# Side-chain preferences of a nanobody directed at a HicB-like antitoxin

The target was a bacterial protein containing a HicB-like antitoxin domain, of the kind found in toxin-antitoxin systems. The site addressed by the binder, a nanobody (VHH), combined loop, strand and helix residues.

Target sequence: MIVGILFEKIQDKDFPAGYYYAHIPSLGLTTHGFGIEGAIEAAKDLISLWMAEKKANDETFNISPELLYSTIEINENAIQSA

Starting nanobody sequence: QVQLVESGGGLVQPGGSLRLSCAASGFTFSSHDMTWVRQAPGKGPEWIATIDSYDLTAYADSTKGRFTISRDNAKNTLYLQMTSLKPEDTALYYCARIGSPYDPKPSMDYRGPGTQVTVSS

Co-folded model of the target and the binder:
Amino acid sequence: MIVGILFEKIQDKDFPAGYYYAHIPSLGLTTHGFGIEGAIEAAKDLISLWMAEKKANDETFNISPELLYSTIEINENAIQSA
Amino acid sequence: QVQLVESGGGLVQPGGSLRLSCAASGFTFSSHDMTWVRQAPGKGPEWIATIDSYDLTAYADSTKGRFTISRDNAKNTLYLQMTSLKPEDTALYYCARIGSPYDPKPSMDYRGPGTQVTVSS
């Protein structure tokens, strides 16, 4: 089974450097780990727990592996003064 | 119940060395990432170093090359070896446990009371 993952570096001055979020949009799950490698392992573990709960409750699920990432331009002049 | 207790702090001259210890109990120490944080008077907390459950490490730029984080899983103990100490290293140093990756929000979920390090001539 293939699941799409988006990685995001955690940039929190109150949290240790080197950690990444692993976002799993098709399942609505998020986890984190040390380095990309740690985030992948955390994601695998979280998905496994999620699937085990679905099976225990006789639930089915549908997963789309496709993720599309893009950018848009934001006009800074759209920020209005109060 | 999770307990973290730091020791090894004290008064030291500039250029000196100290080794801090953090004794852990109440959880499976070897399966958690651990970190050191310091807080100087009137300042917010500053992350120093992290060691994961596989002994991979990362350091803050301010202490890189001078401080070394390590762990002894057989003794449930986290260490911080500090060398070339400077007056700006004066702070309360505490160890913290990194929270579960199954929580969607990253956190340091438990910390010790800390041990004071004072670098002064």

On the target, the site comprised loop residues Ile10 and Asp14 to Ala17, strand residues Tyr19, Tyr21, Thr31, His32 and Phe34, and helical residues Glu41, Ala42, Asp45, Leu46 and Leu49. Numbering is sequential along each chain and follows no antibody convention.

All structures and substitution effects were inferred from computation, not measured. Each variant was made from, and compared with, the working design, meaning the best sequence up to that point. Substitutions always refer to the binder.

## CDR3 and the residues facing target Tyr19

The first variant combined P101L and M108P in CDR3. Binder Pro101 had formed a backbone hydrogen bond with target Thr31, and Met108 had rested against target Pro16. For this pair, predicted binding was lower, and the starting sequence was kept. No reliable pose emerged. Removing one proline and adding another may have altered the loop's shape, but their effects were not separated.

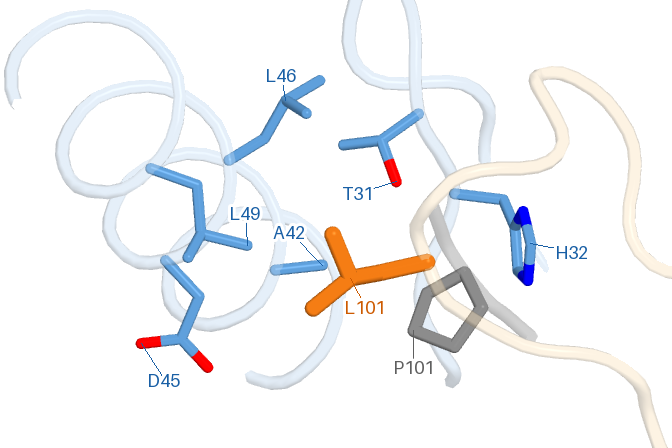
P101L is shown near target Thr31, His32 and Ala42, with the old side chain in gray, the new one in orange and target residues in blue. Only one of the repeated predictions is pictured each time, with dashes for its possible hydrogen bonds; the text goes by what most predictions agree on, which may be fewer bonds.

T50R replaced a CDR2 threonine that lay against target Tyr19 and Phe34. Modeling suggested that the binder lost much of its affinity, and the variant was dropped. It could not be placed with confidence, plausibly because a long, charged arginine did not fit where threonine met the two rings.

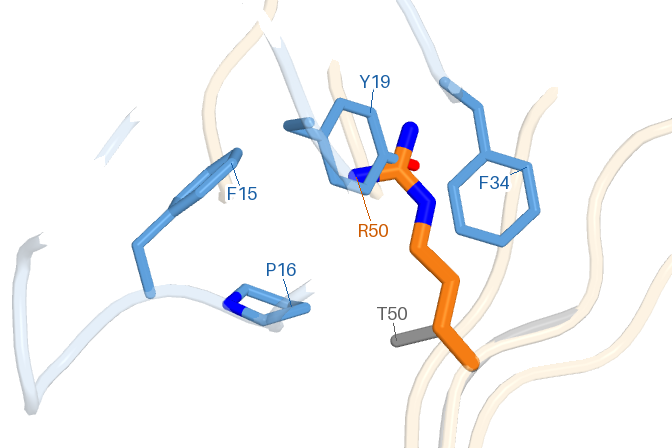
T50R is laid onto the earlier design's pose, beside target Phe15, Pro16, Tyr19 and Phe34.

D33F changed the CDR1 aspartate that touched target Tyr19 and hydrogen-bonded to it. The change seemed to hurt predicted binding badly and was not kept. The complex was left uncertain. Phenylalanine cannot supply the carboxylate's hydrogen bond, and its bulk may have added to the cost.

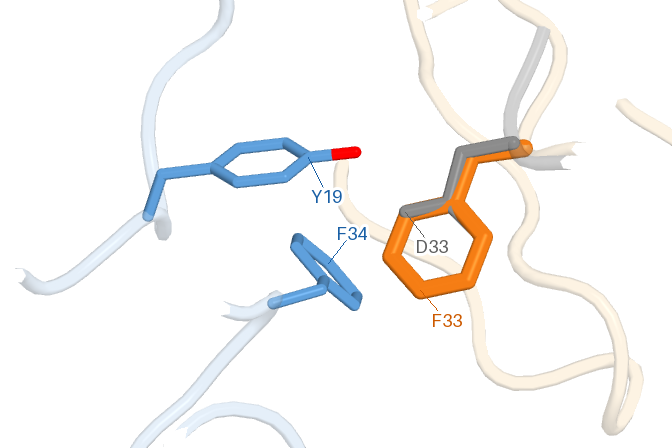
D33F is shown with target Tyr19 and Phe34.

L56A and Y102H were introduced together. Leu56 in CDR2 had contacted target Phe34, while Tyr102 in CDR3 had lain across Asp45, Leu46 and Leu49 of the target helix. According to the prediction, the pair made the binder better at holding the target, and both entered the working design. Ala56 still met Phe34, and His102 kept the helix contacts while adding a hydrogen bond to Asp45. A compact polar ring probably suited that acidic neighbor, although the smaller residue at position 56 could also have contributed.

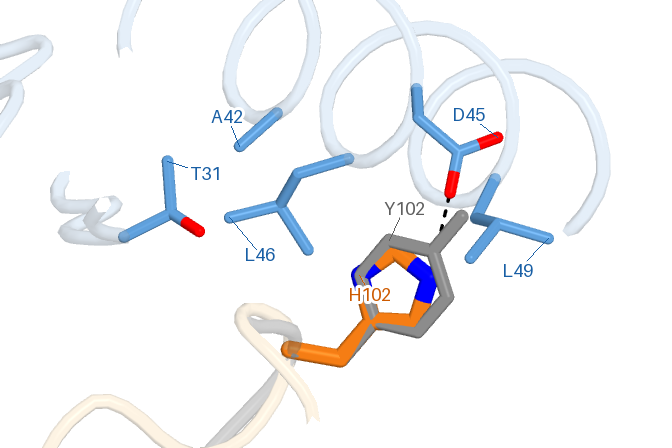
Y102H is shown with target Thr31, Ala42, Asp45, Leu46 and Leu49.

## CDR2 and the surface around target Phe34

S53K and T57Y altered the margin of CDR2, where Ser53 had no persistent target contact and Thr57 only grazed target Phe34. For this pair, predicted binding was higher, and both were carried forward. Lys53 likewise found no steady partner and Tyr57 remained marginal, but binder Tyr54 now packed against target Glu41. The new side chains' own contacts did not explain the gain, which may have come from a small adjustment of the loop.

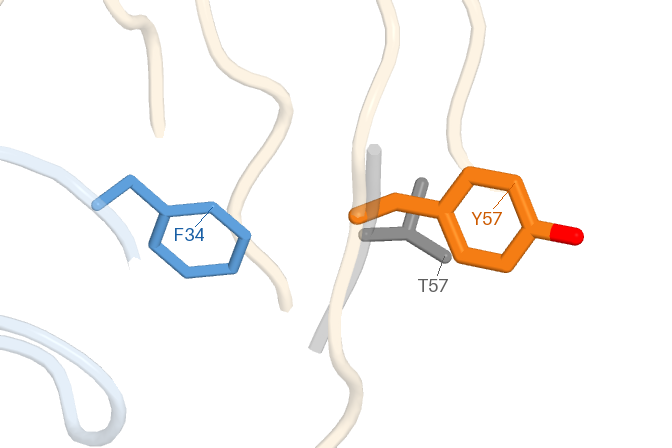
T57Y is shown beside target Phe34.

A58G removed a CDR2 methyl group that sat against target Phe34. Modeling suggested that the binder gained affinity, and Gly58 joined the working design. The glycine made only glancing contact with Phe34. Extra room or backbone freedom may have let the neighboring residues settle more comfortably around the ring.

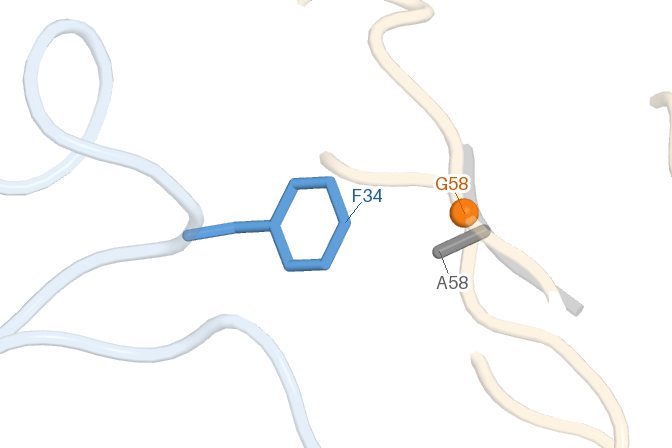
A58G is shown beside target Phe34.

T35A and G58R changed CDR1 Thr35, which rested on target Pro16, and the glycine beside target Phe34. The combination seemed to hurt predicted binding severely and was rejected. Ala35 scarcely reached Pro16, while Arg58 contacted target Ala17, Gly18 and Phe34. The pose shifted, and binder Tyr54 lost its contact with target Glu41. Added bulk at position 58, reduced packing at position 35, or both could have displaced the binder.

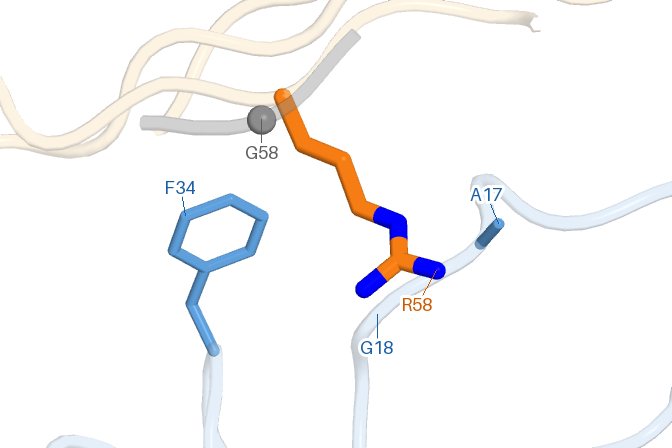
G58R is shown with target Ala17, Gly18 and Phe34.

D33Y was paired with S107N. Asp33 had been the hydrogen-bond partner of target Tyr19, whereas Ser107 in CDR3 only brushed target Phe15. The prediction made this variant far worse at holding the target, and it was discarded. No dependable contacts could be assigned. The resemblance to D33F suggested the aromatic residue at position 33 as the cause, without excluding a cost from Asn107.

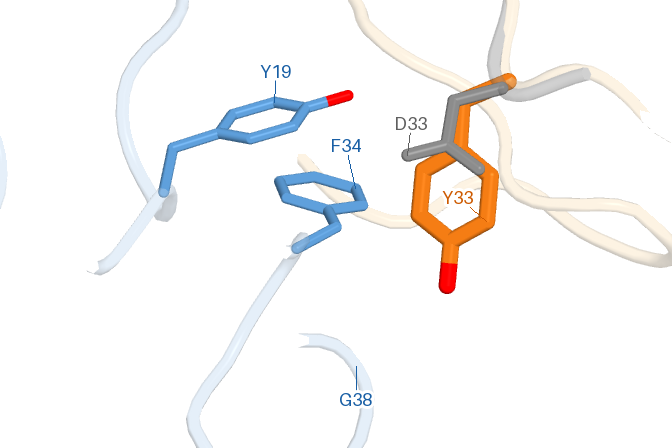
D33Y is shown with target Tyr19, Phe34 and Gly38.

G58F put an aromatic ring in place of the glycine that skimmed target Phe34. For this substitution, predicted binding was much lower, so glycine stayed. Phe58 packed against target Ala17 and Phe34, but binder Tyr54 again parted from target Glu41. A large side chain here apparently bought local contact at the expense of fit elsewhere in CDR2.

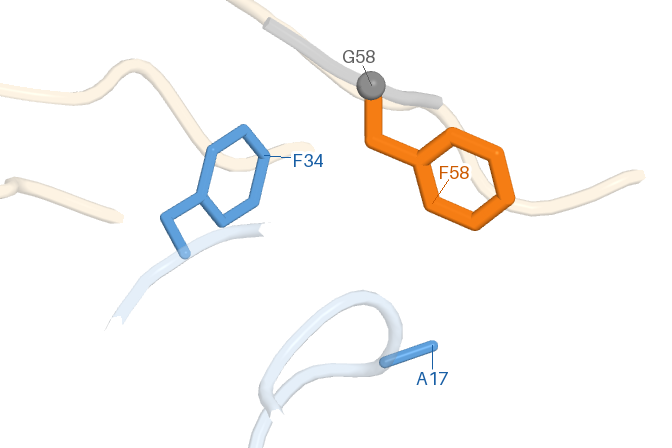
G58F is shown with target Ala17 and Phe34.

D52R and I98L replaced CDR2 Asp52, which lay against target Phe34, and CDR3 Ile98, which sat among target Phe15, Pro16 and Tyr19. Modeling suggested a large loss of affinity, and neither was retained. The binder's position was unresolved. The longer, oppositely charged residue at 52 or the altered branching at 98 could each have spoiled a close fit.

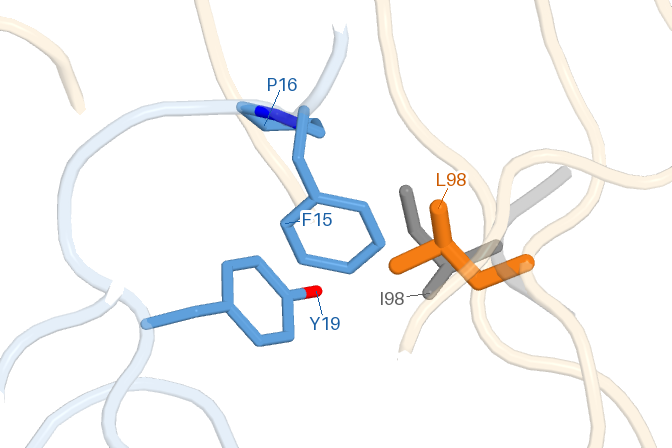
I98L is shown with target Phe15, Pro16 and Tyr19.

T50F was combined with H102L. Thr50 had contacted target Tyr19 and Phe34, and in the working design His102 now hydrogen-bonded to target Thr31 and Asp45 while touching Ala42 and Leu46. The changes seemed to hurt predicted binding greatly and were set aside. No trustworthy pose was obtained. Phenylalanine may have crowded the target's rings, and the leucine side chain could not reproduce the histidine's hydrogen bonds.

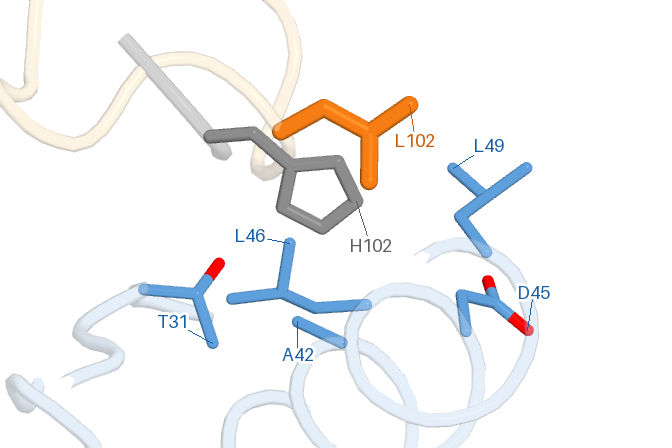
H102L is shown with target Thr31, Ala42, Asp45, Leu46 and Leu49.

D33W exchanged the aspartate bonded to target Tyr19 for tryptophan. According to the prediction, this left the binder far worse at holding the target, and Asp33 remained. As with phenylalanine and tyrosine, the complex was poorly defined, consistent with a position that favored a small hydrogen-bond acceptor over a large ring.

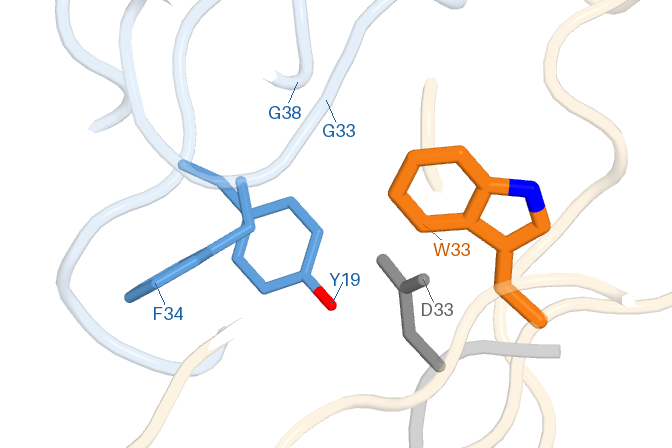
D33W is shown with target Tyr19, Gly33, Phe34 and Gly38.

G58E and S107A changed two residues that only lightly touched the target, at Phe34 and Phe15 respectively. For this pair, predicted binding was lower, and the working design stood. Glu58 packed against target Ala17 and Phe34, while Ala107 stayed as peripheral as the serine. A larger, charged group against that nonpolar surface was the likelier cause, though it was not tested alone.

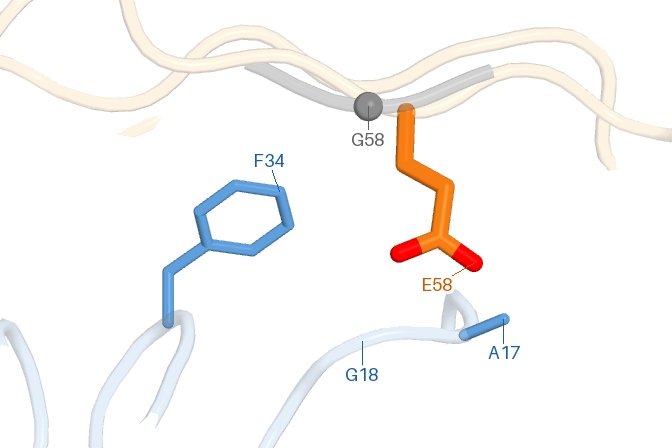
G58E is shown with target Ala17, Gly18 and Phe34.

## Contacts along the target helix and loop

H102S and P106L both lay in CDR3. His102 had bridged target Thr31 and the helix at Asp45, and Pro106 had nestled among target Ile10, Phe15, Tyr21 and His32. Modeling suggested that affinity fell sharply, and the variant was dropped. Its contacts could not be established. Serine may have been too short to span strand and helix, while leucine lacked the compact ring that fitted the largely aromatic cluster.

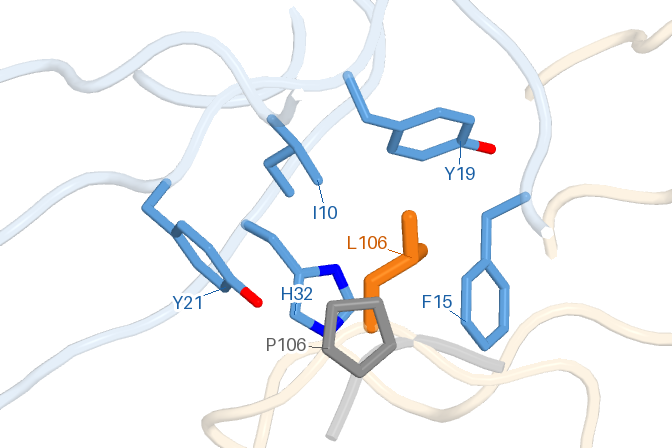
P106L is shown with target Ile10, Phe15, Tyr19, Tyr21 and His32.

Y54H replaced the CDR2 tyrosine that leaned on target Glu41. The change seemed to do little to predicted binding, and tyrosine was kept. His54 hardly reached Glu41, which suggested that this contact mattered little in itself. Its appearance and disappearance in earlier variants may instead have reflected how CDR2 was seated.

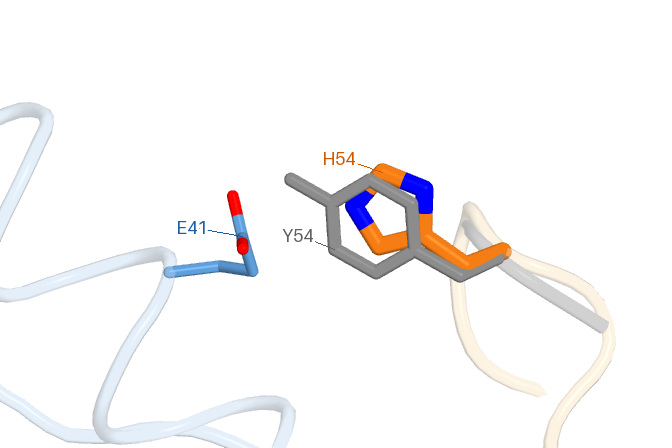
Y54H is shown beside target Glu41.

H102L was next paired with M108H, replacing the histidine bonded to target Thr31 and Asp45 and the methionine against target Pro16. The binder was predicted to be far worse at holding the target, and neither substitution was adopted. With no reliable pose, plausible causes were the loss of side-chain hydrogen bonds at 102 and a more polar, less pliable neighbor for Pro16.

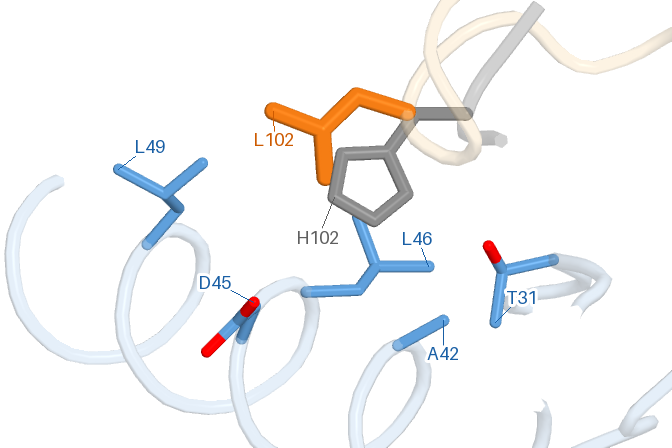
H102L is shown among target Thr31, Ala42, Asp45, Leu46 and Leu49.

S100H and P106T changed CDR3 Ser100, which grazed target His32, and the proline held by target Ile10, Phe15, Tyr21 and His32. For this pair, predicted binding was far lower, and the variant was rejected. Its placement was uncertain. Threonine may have loosened the loop and weakened nonpolar packing, although crowding by His100 was also possible.

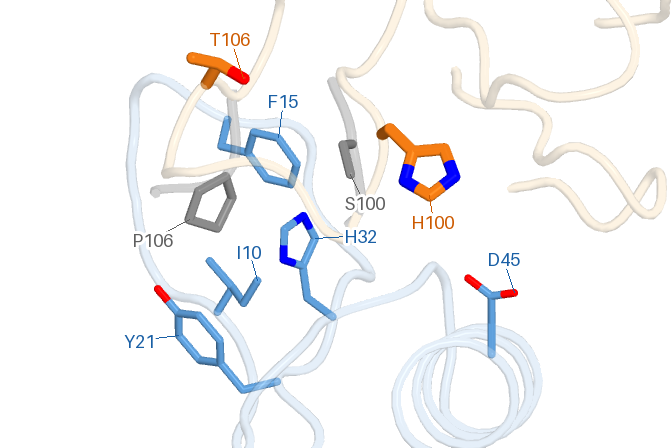
P106T and S100H are laid onto the earlier design's pose, with target Ile10, Phe15, Tyr21, His32 and Asp45.

A56K and S107T replaced the alanine against target Phe34 and the serine at the edge of target Phe15. Modeling suggested that the binder retained about the same affinity, and the working design was unchanged. Lys56 kept the Phe34 contact and also reached target Glu37, while Thr107 remained marginal. Both positions appeared to have spare room, but placing lysine near an acidic residue brought no evident net benefit.

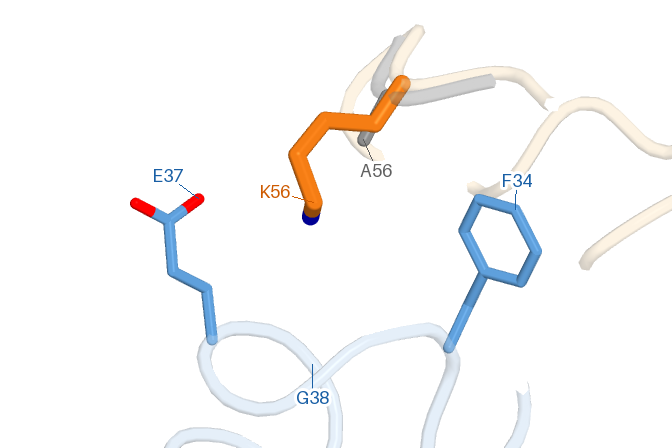
A56K is shown with target Phe34, Glu37 and Gly38.

T35K replaced the CDR1 threonine that rested on target Pro16. The change seemed to hurt predicted binding heavily and was not retained. No convincing complex resulted, probably because a long, charged side chain was hard to accommodate against the proline ring.

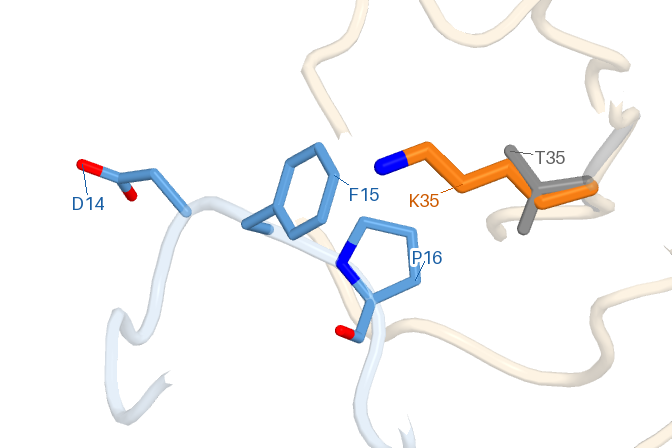
T35K is laid onto the earlier design's pose, beside target Asp14, Phe15 and Pro16.

## The interface as a whole

The best design overall carried S53K, L56A, T57Y, A58G and Y102H. Its predicted binding was far better than that of the starting sequence, and its interface was modeled with moderate confidence.

Final nanobody sequence: QVQLVESGGGLVQPGGSLRLSCAASGFTFSSHDMTWVRQAPGKGPEWIATIDKYDAYGYADSTKGRFTISRDNAKNTLYLQMTSLKPEDTALYYCARIGSPHDPKPSMDYRGPGTQVTVSS

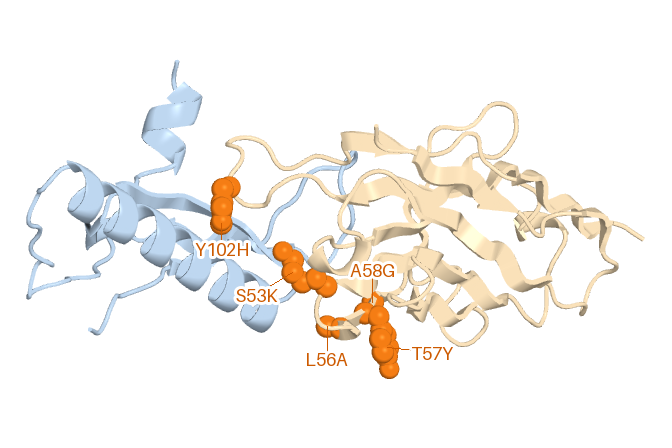
The whole final complex is shown with the target in pale blue, the binder in pale orange and the side chains that differ from the start as orange spheres.

The predictions favored a binder that fitted closely around the target's loop and aromatic strand residues. Binder Thr35, Ile98, Met108 and framework Trp47 surrounded target Pro16, while binder Asp33 hydrogen-bonded to target Tyr19 and binder Thr50 met both Tyr19 and Phe34. Single substitutions gave the clearest support for short side chains at 33, 35 and 50, with a hydrogen-bond acceptor at 33. Asp52, which touched target Phe34, and the nonpolar Ile98 and Met108 were changed only in pairs, and Trp47 was never varied.

In CDR3, the favored arrangement had Pro101 forming backbone hydrogen bonds with target Thr31 and His32, a polar ring at 102 bonding to target Thr31 and Asp45, and Pro106 seated among target Ile10, Phe15, Tyr21 and His32. These preferences also rested on paired substitutions. In CDR2, glycine was the best residue tried at 58, while positions 54 and 56, like 107 in CDR3, tolerated some variation.

The predictions argued against aromatic residues at 33, long basic residues at 35 or 50, bulk at 58 and, less directly, replacement of His102 or the prolines at 101 and 106. They favored compact side chains and well-placed hydrogen bonds over larger residues that merely touched more of the target.